Client: The target is the tRNA threonylcarbamoyladenosine biosynthesis protein TsaE from Porphyromonas: MSAIKWGEDKAIVYGLDEISTVAKFLLNELGDTSVWLFDAPMGAGKTTLIKDLCHSLGVTEVTSSPTFAIVNEYHTDRGDAVYHIDAYRLETHDDLRNIGATDYLHSGDYCFVEWPALFIPFLPEKTARLRIEVDGDQRRLTLLDEATPFIYDPR

The starting design is a 65-residue minibinder: GEEENEALYIELVKEIRREVARIKAEEGMTIDEARSLYKRLARPLRIAFLARREERRREAEEAAQ

The two are predicted to dock like this:
């Protein structure tokens, strides 16, 4: 087991058994950024990572995938909200408006967003853009700059 | 319209984020303190934005009847 740290190009490599450690590392590194965008394929472990992020923030509620509900709202042990948004089923900017995405994205509370490409016009200036790539039983998470386009699309 | 109202809201809260970032840097606030300050300063704008959106939804429902 290696220590989790940024390598070249702001990337870390981890196994699925290390996701909880990665979540804690990312919160330590990116905690002043409230909106986190996950550019990752199906099966990359992004939902599991987001659950561990929520737990590390003090969410004690049962967490579940928001794929059908679109948005799950949780509360930390301090009373702050945490939003987990899964845009897999959304197709248009009007879909985003109908769920109130602008309110969540600009709330000041943490927002963890799966399938984020549709959100781009509505984002605050500062976001954490995280790409997860799958290589066998390992994952490679890269912190992207704002110029790098998202590449994973649910379709 | 709704897109213009939303864009205005986004621009105003972006300005609040910039001001909070300035204060955090100058006065050494923690991340939690800065988040709390942002939420307090943005609250009237958020309330006005959500109220305006609800009013337009009600008006659209009435016009469709």
């Amino acid at each position: 087991m290696s220590a989790i740290k940024w390598g070249e190009d702001k990337a870390i490599v981890y196994g699925l058994d290390e996701i909880s450690t990665v979540a804690k590392f990312l919160l330590n590194e990116l905690g002043d950024t409230s909106v986190w965008l996950f550019d990752a394929p199906m099966g990359a472990g992004k939902t599991t990572l987001i659950k561990d992020l929520c737990h590390s923030l003090g969410v004690t509620e049962v967490t579940s995938s928001p794929t059908f509900a679109i948005v799950n709202e949780y509360h930390t042990d301090r009373g702050d909200a945490v939003y987990h948004i899964d845009a897999y089923r959304l197709e248009t900017h009007d879909d985003l408006r109908n769920i109130g995405a602008t309110d969540y994205l600009h709330s000041g509370d943490y927002c963890f967003v799966e399938w984020p490409a549709l959100f781009i016009p509505f984002l605050p200036e500062k976001t954490a853009r995280l790409r997860i790539e799958v290589d066998g039983d390992q994952r490679r998470l890269t912190l992207l700059d704002e110029a790098t386009p998202f590449i994973y699309d649910p379709r | 319209g709704e897109e213009e109202n939303e864009a205005l809201y986004i621009e105003l809260v972006k300005e609040i984020r910039r001001e909070v970032a300035r204060i955090k840097a100058e006065e050494g606030m923690t991340i939690d303190e800065a988040r709390s300050l942002y939420k307090r300063l943005a609250r009237p704008l958020r309330i006005a934005f959500l109220a305006r959106r609800e009013e337009r939804r009600r008006e659209a429902e009435e016009a469709a009847q």

How does it sit?

Consultant: All structures and outcomes here are a model's predictions, plausible but untested by experiment. The binder's first helix lies along target Arg97, Thr102, His106, Phe122, Pro124 and Glu125. Its second helix reaches the target loops around Asp32 and Gly108, and forms salt bridges with target Arg78, Asp80, Asp103 and Asp109. This design is the incumbent until a variant outranks it.

Client: Round 1 is p.Asn5Asp + p.Leu8Glu + p.Tyr38Phe + p.Lys39Arg. What do those binder residues touch?

Consultant: Asn5 and Leu8 have no lasting target contact. Tyr38 hydrogen-bonds to the backbone of target His106 and rests on Gly108, while binder Lys39 pairs with target Asp80 and Asp109. The combination is expected to hurt badly. No reliable pose emerges, and the four changes cannot be judged separately here.

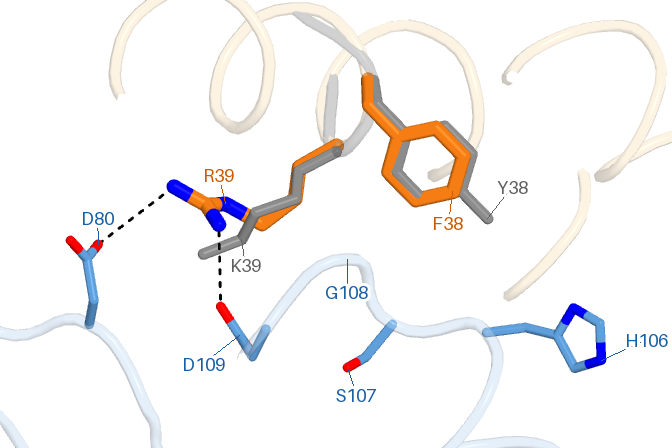
Changes p.Lys39Arg + p.Tyr38Phe near target Asp80, His106 and Asp109, with old side chains gray, new ones orange and target residues blue. Here and below, any dashes link polar atoms that lie close in one sampled model; the text goes by what most predictions agree on, which may be fewer bonds.

Client: Round 2 is p.Tyr38Thr + p.Lys39Leu + p.Arg46Lys. What happens?

Consultant: Besides those same Tyr38 and Lys39 contacts, it involves Arg46, which forms a salt bridge with target Asp103. This is a far poorer predicted binder, with no dependable placement. Threonine may fall short of the target backbone, and leucine cannot pair with aspartates.

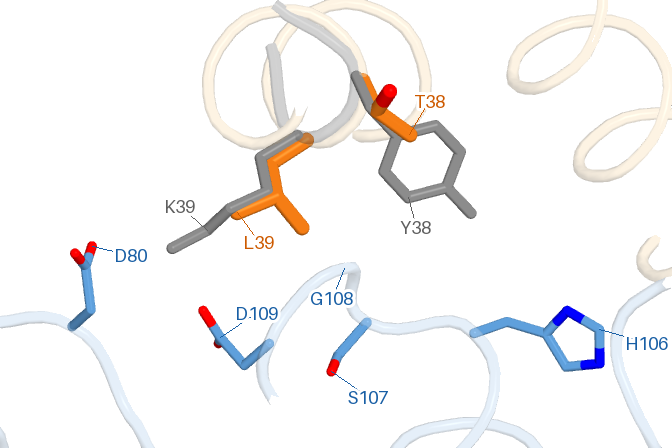
Changes p.Lys39Leu + p.Tyr38Thr, overlaid on the incumbent's pose, near target Asp80, His106 and Asp109.

Client: And round 3, p.Glu6Gln + p.Tyr9Thr + p.Lys39Ala?

Consultant: Glu6 pairs with target Arg97, hydrogen-bonds to Thr102 and touches Phe122. Binder Tyr9 also meets target Thr102, and Lys39 holds its two aspartates. The set is expected to hurt greatly. The pose becomes uncertain, perhaps because both helices give up salt bridges.

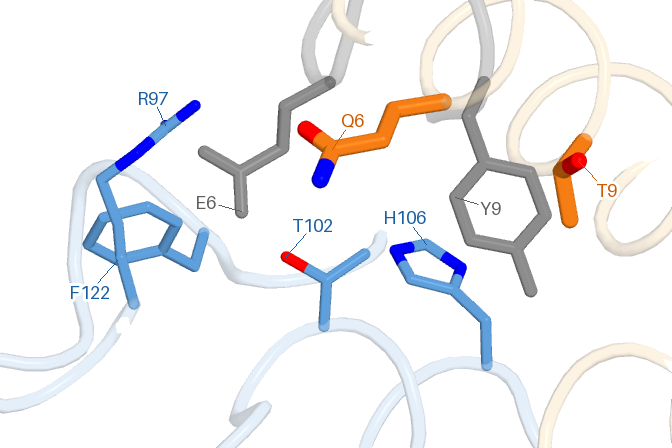
Changes p.Glu6Gln + p.Tyr9Thr near target Arg97, Thr102, His106 and Phe122.

Client: What about round 4, p.Lys14Tyr + p.Arg17Met + p.Lys39Arg?

Consultant: Lys14 lies against target Pro124 and Glu125, Arg17 against the same proline, and Lys39 by the aspartates. Predicted binding is much poorer. Without a trustworthy pose, contacts cannot explain why.

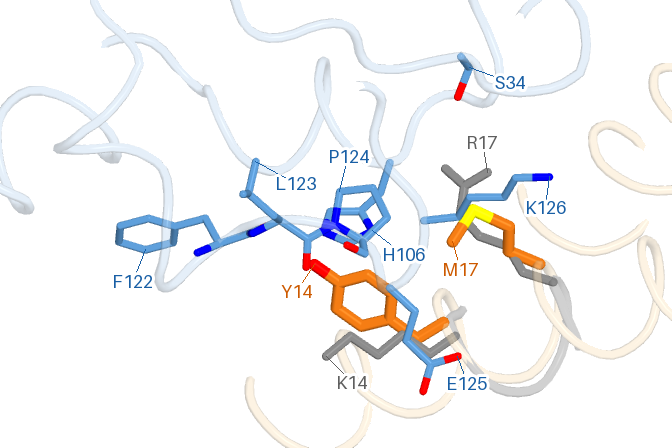
Changes p.Lys14Tyr + p.Arg17Met, overlaid on the incumbent's pose, near target Pro124 and Glu125.

Client: Round 5 is p.Tyr9Lys alone.

Consultant: Tyr9 leans on target Thr102. Replacing it with lysine is expected to hurt severely, leaving no clear docking position. A flexible, charged chain probably substitutes poorly for the ring's broad packing surface.

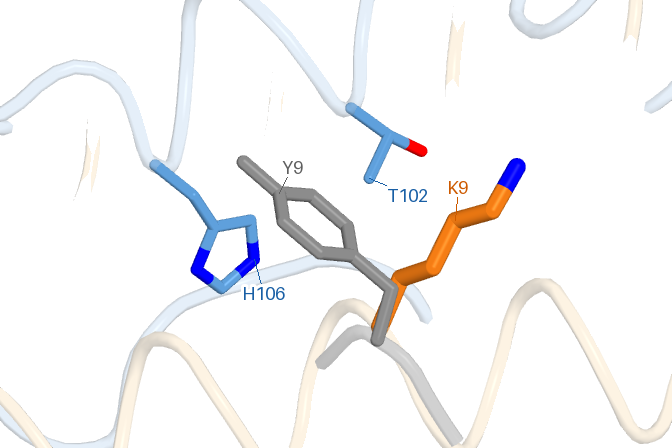
Change p.Tyr9Lys, overlaid on the incumbent's pose, near target Thr102 and His106.

Client: How does round 6 fare, with p.Lys14Arg + p.Glu15Ser + p.Tyr38Phe + p.Lys39Arg?

Consultant: Glu15 has no regular partner. The others meet the target at Pro124 and Glu125, at His106 and Gly108, and at Asp80 and Asp109, respectively. The variant is a much poorer predicted binder and cannot be placed reliably. It shares two changes with round 1, making both suspects.

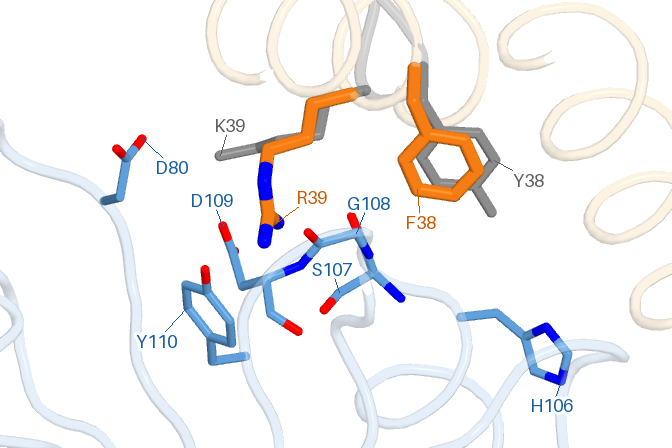
Changes p.Lys39Arg + p.Tyr38Phe, overlaid on the incumbent's pose, near target Asp80, His106 and Asp109.

Client: Round 7 takes p.Tyr38Phe by itself.

Consultant: That removes only the hydroxyl that bonds to the backbone of target His106. It is expected to hurt badly, and the pose is again unresolved. The hydrogen bond likely anchors the second helix. This change could suffice to explain rounds 1 and 6, so they say little about arginine at binder position 39.

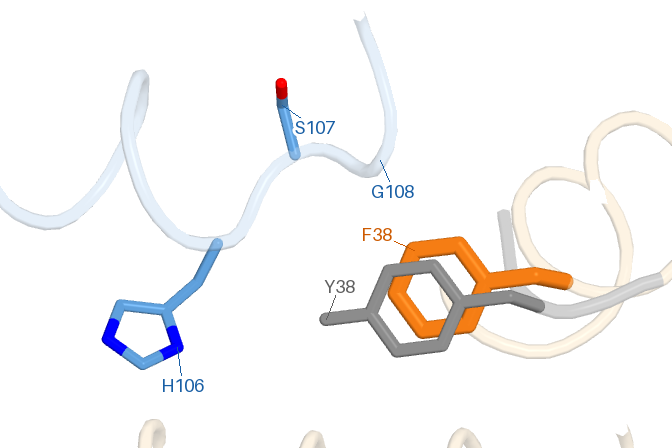
Change p.Tyr38Phe beside target His106, Ser107 and Gly108.

Client: What of round 8, p.Glu3Pro + p.Glu6Asp + p.Arg18Lys + p.Asp32Asn?

Consultant: Binder Glu3 and Glu6 pair with target Arg97, binder Arg18 with target Glu125, and binder Asp32 with target Arg78. The result is a far poorer predicted binder with no convincing pose. Shortening or neutralizing several charged side chains may disrupt those pairs, though no single change can be blamed.

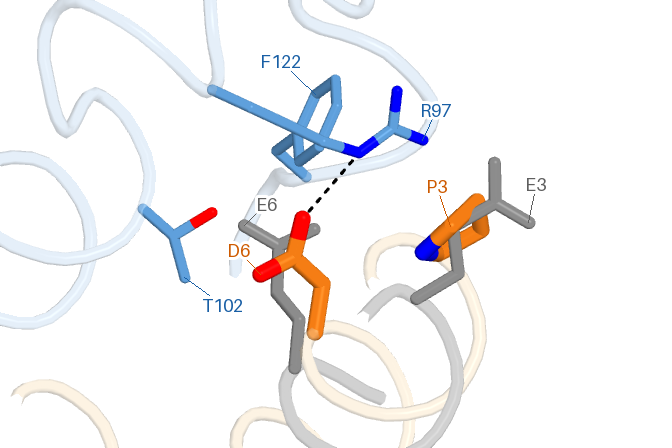
Changes p.Glu6Asp + p.Glu3Pro near target Arg97, Thr102 and Phe122.

Client: Round 9 is p.Lys14Asn, where lysine touches target Pro124 and Glu125. Does it matter?

Consultant: It is expected to help greatly, and the variant becomes the incumbent. Asn14 hydrogen-bonds to the backbone of target Glu125. Binder Arg17 gains a hydrogen bond and packing with target His106, although Lys39 loses its bridge to target Asp80. A short polar side chain seems to suit this loop's backbone better than a long one.

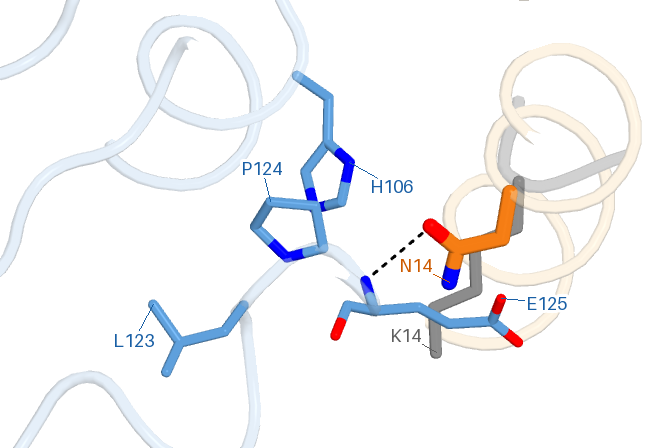
Change p.Lys14Asn near target His106, Pro124 and Glu125.

Client: With Asn14 in place, what does p.Val13Ala do in round 10?

Consultant: Val13 sits against target His106. The change is expected to make little difference, so the incumbent stays. Alanine still touches the histidine, suggesting that valine's extra bulk is dispensable.

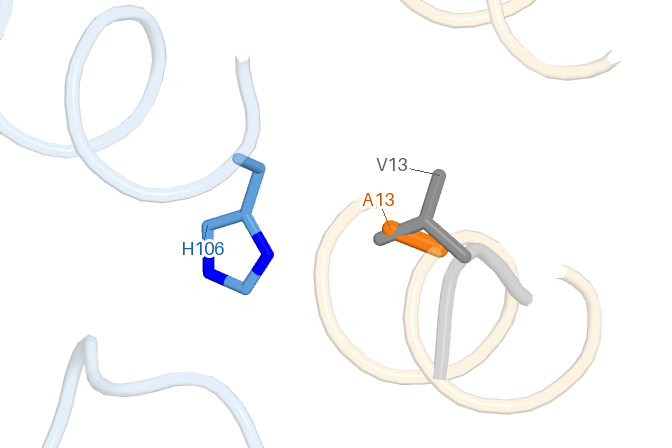
Change p.Val13Ala beside target His106.

Client: Round 11 is p.Asn14Asp, at the residue bonded to target Glu125's backbone.

Consultant: Predicted binding is about level, and Asn14 stays. Aspartate keeps that bond and touches target Pro124, but brings negative charge close to Glu125, while binder Arg17 loses its contacts with target His106 and Pro124. Size and the backbone bond may matter more here than charge.

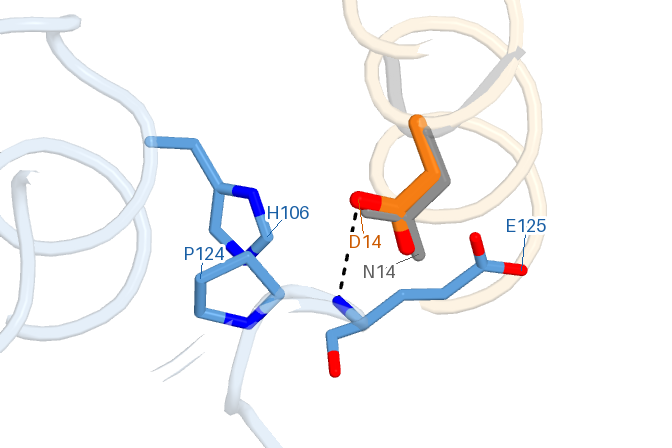
Change p.Asn14Asp near target His106, Pro124 and Glu125.

Client: And round 12, p.Tyr38Asn + p.Arg46Lys + p.Leu50Arg + p.Arg57Glu?

Consultant: Tyr38 bonds to target His106's backbone, Arg46 and Leu50 meet target Asp103, and Arg57 has no stable partner. Together the changes are expected to hurt heavily, and no firm pose results. Losing the tyrosine is a plausible cause, given round 7, but the others may contribute.

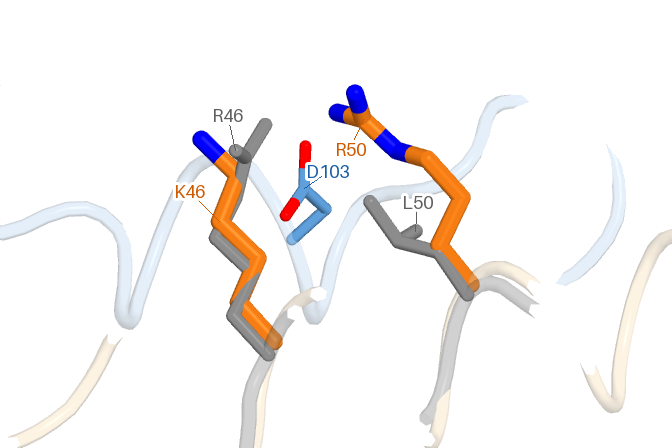
Changes p.Arg46Lys + p.Leu50Arg, overlaid on the incumbent's pose, near target Asp103.

Client: Round 13 is p.Leu50Tyr, replacing the leucine against target Asp103.

Consultant: That is a poorer predicted binder. Tyr50 adds a hydrogen bond to the aspartate's backbone, and binder Arg53 reaches target Arg97. However, binder Glu3 loses that arginine, and Glu6 loses its packing against target Thr102. The larger ring may gain local contacts at the first helix's expense.

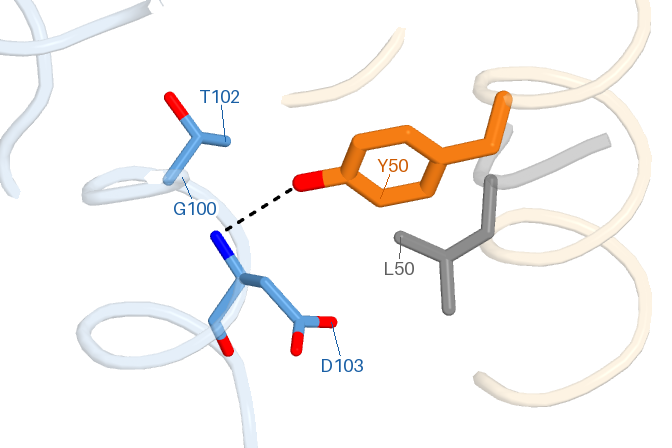
Change p.Leu50Tyr near target Gly100, Thr102 and Asp103.

Client: How about round 14, p.Met29Leu + p.Phe49Tyr + p.Glu54Ala?

Consultant: Phe49 touches target Thr102, while Met29, in the connecting loop, and Glu54 lack consistent target contacts. This set is expected to help, and all three join the incumbent. Tyr49 keeps the same partner, and the other two still have none. Binder Arg53 now hydrogen-bonds to the backbones of target Arg97 and Asn98, and Arg57 bonds to that asparagine too. The benefit may be indirect and cannot be assigned to one change.

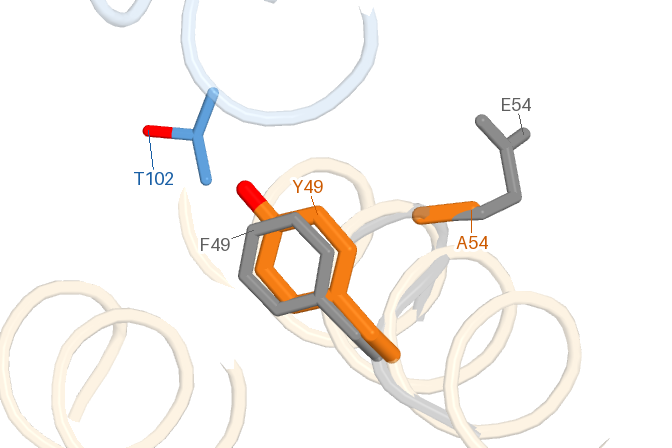
Changes p.Phe49Tyr + p.Glu54Ala with target Thr102.

Client: Round 15 is p.Arg17Leu.

Consultant: Arg17 hydrogen-bonds to target His106 and lies against both it and Pro124. Leucine makes a far poorer predicted binder. It only grazes target Pro124 and Lys126, and binder Arg53 loses its bond to target Asn98. A branched, hydrophobic side chain may fit this site badly, so arginine's lost contacts need not be the whole cause.

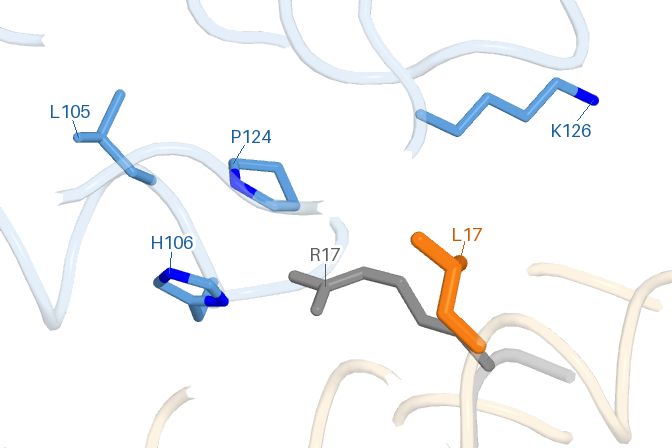
Change p.Arg17Leu near target His106, Pro124 and Lys126.

Client: What does p.Arg35Pro do in round 16?

Consultant: Arg35 hydrogen-bonds to target Tyr110 and the backbones of Gly31 and Gly108. The swap is expected to hurt greatly. Proline merely touches target Asp32. Binder Lys24 and Lys39 gain salt bridges, but Asn14 loses its backbone bond, and binder Asp32 its bridge to target Arg78. Proline cannot donate arginine's hydrogen bonds and may also distort the helix.

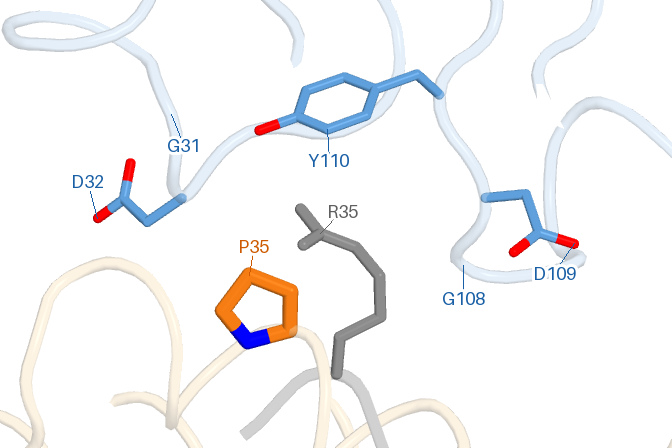
Change p.Arg35Pro near target Gly31, Asp32, Gly108 and Tyr110.

Client: Round 17 is p.Tyr9Phe + p.Val13Ala + p.Arg17Ser + p.Arg56Leu.

Consultant: In the incumbent, Tyr9 touches target Thr102 and His106, Val13 and Arg17 meet the same histidine, and Arg56 has no persistent contact. The variant is a better predicted binder, and all four changes are kept. Phe9 adds target Asp103 to its contacts and Ala13 retains the histidine, while Ser17 and Leu56 have no steady partners. Binder Arg35 gains a bond to target Ser34 and Tyr38 settles against target His106 and Ser107, though Tyr49 leaves target Thr102. Better ring packing may contribute, but the credit cannot be divided. Arg17 is evidently replaceable in this setting.

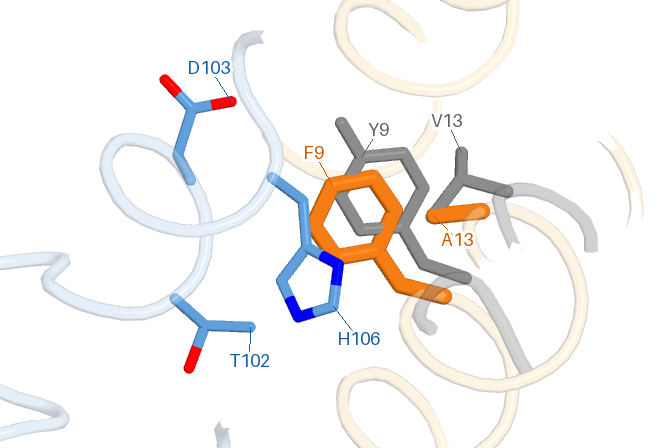
Changes p.Tyr9Phe + p.Val13Ala near target Thr102, Asp103 and His106.

Client: Which design is best overall?

Consultant: The round 17 variant, a far better predicted binder than the start. It carries p.Tyr9Phe + p.Val13Ala + p.Lys14Asn + p.Arg17Ser + p.Met29Leu + p.Phe49Tyr + p.Glu54Ala + p.Arg56Leu.

Its sequence is: GEEENEALFIELANEISREVARIKAEEGLTIDEARSLYKRLARPLRIAYLARRAELRREAEEAAQ

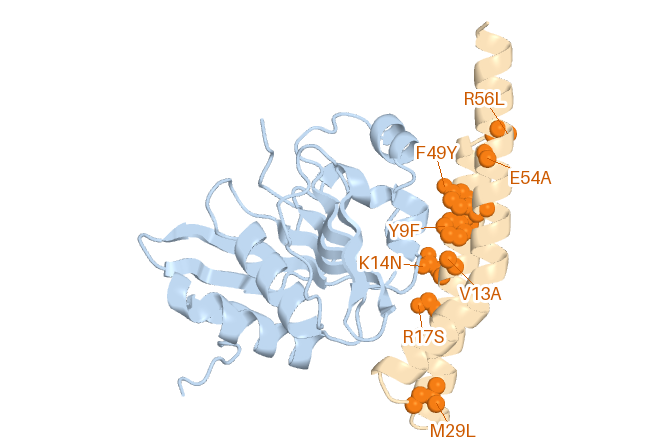
The whole final complex, with the target pale blue, the binder pale orange and side chains that differ from the start as orange spheres.

Client: So what does this target want from a binder?

Consultant: The predictions favor side chains that hydrogen-bond to the target's backbone: Tyr38 to target His106, Arg35 to target Gly31 and Gly108, and a short polar residue at binder position 14, asparagine or aspartate, to target Glu125. They also favor an aromatic ring at binder position 9 against target Thr102 and His106, with alanine or valine at 13.

The best design keeps complementary charges: Glu3 and Glu6 facing target Arg97, Arg18 facing target Glu125, Lys39 facing target Asp80 and Asp109, and Arg46 facing target Asp103. None of these is changed alone, so their individual worth is uncertain. Binder Arg53 and Arg57 add hydrogen bonds around target Asn98.

On the binder, the predictions argue against removing the hydroxyl at 38, and against lysine at 9, leucine at 17, proline at 35 or tyrosine in place of Leu50.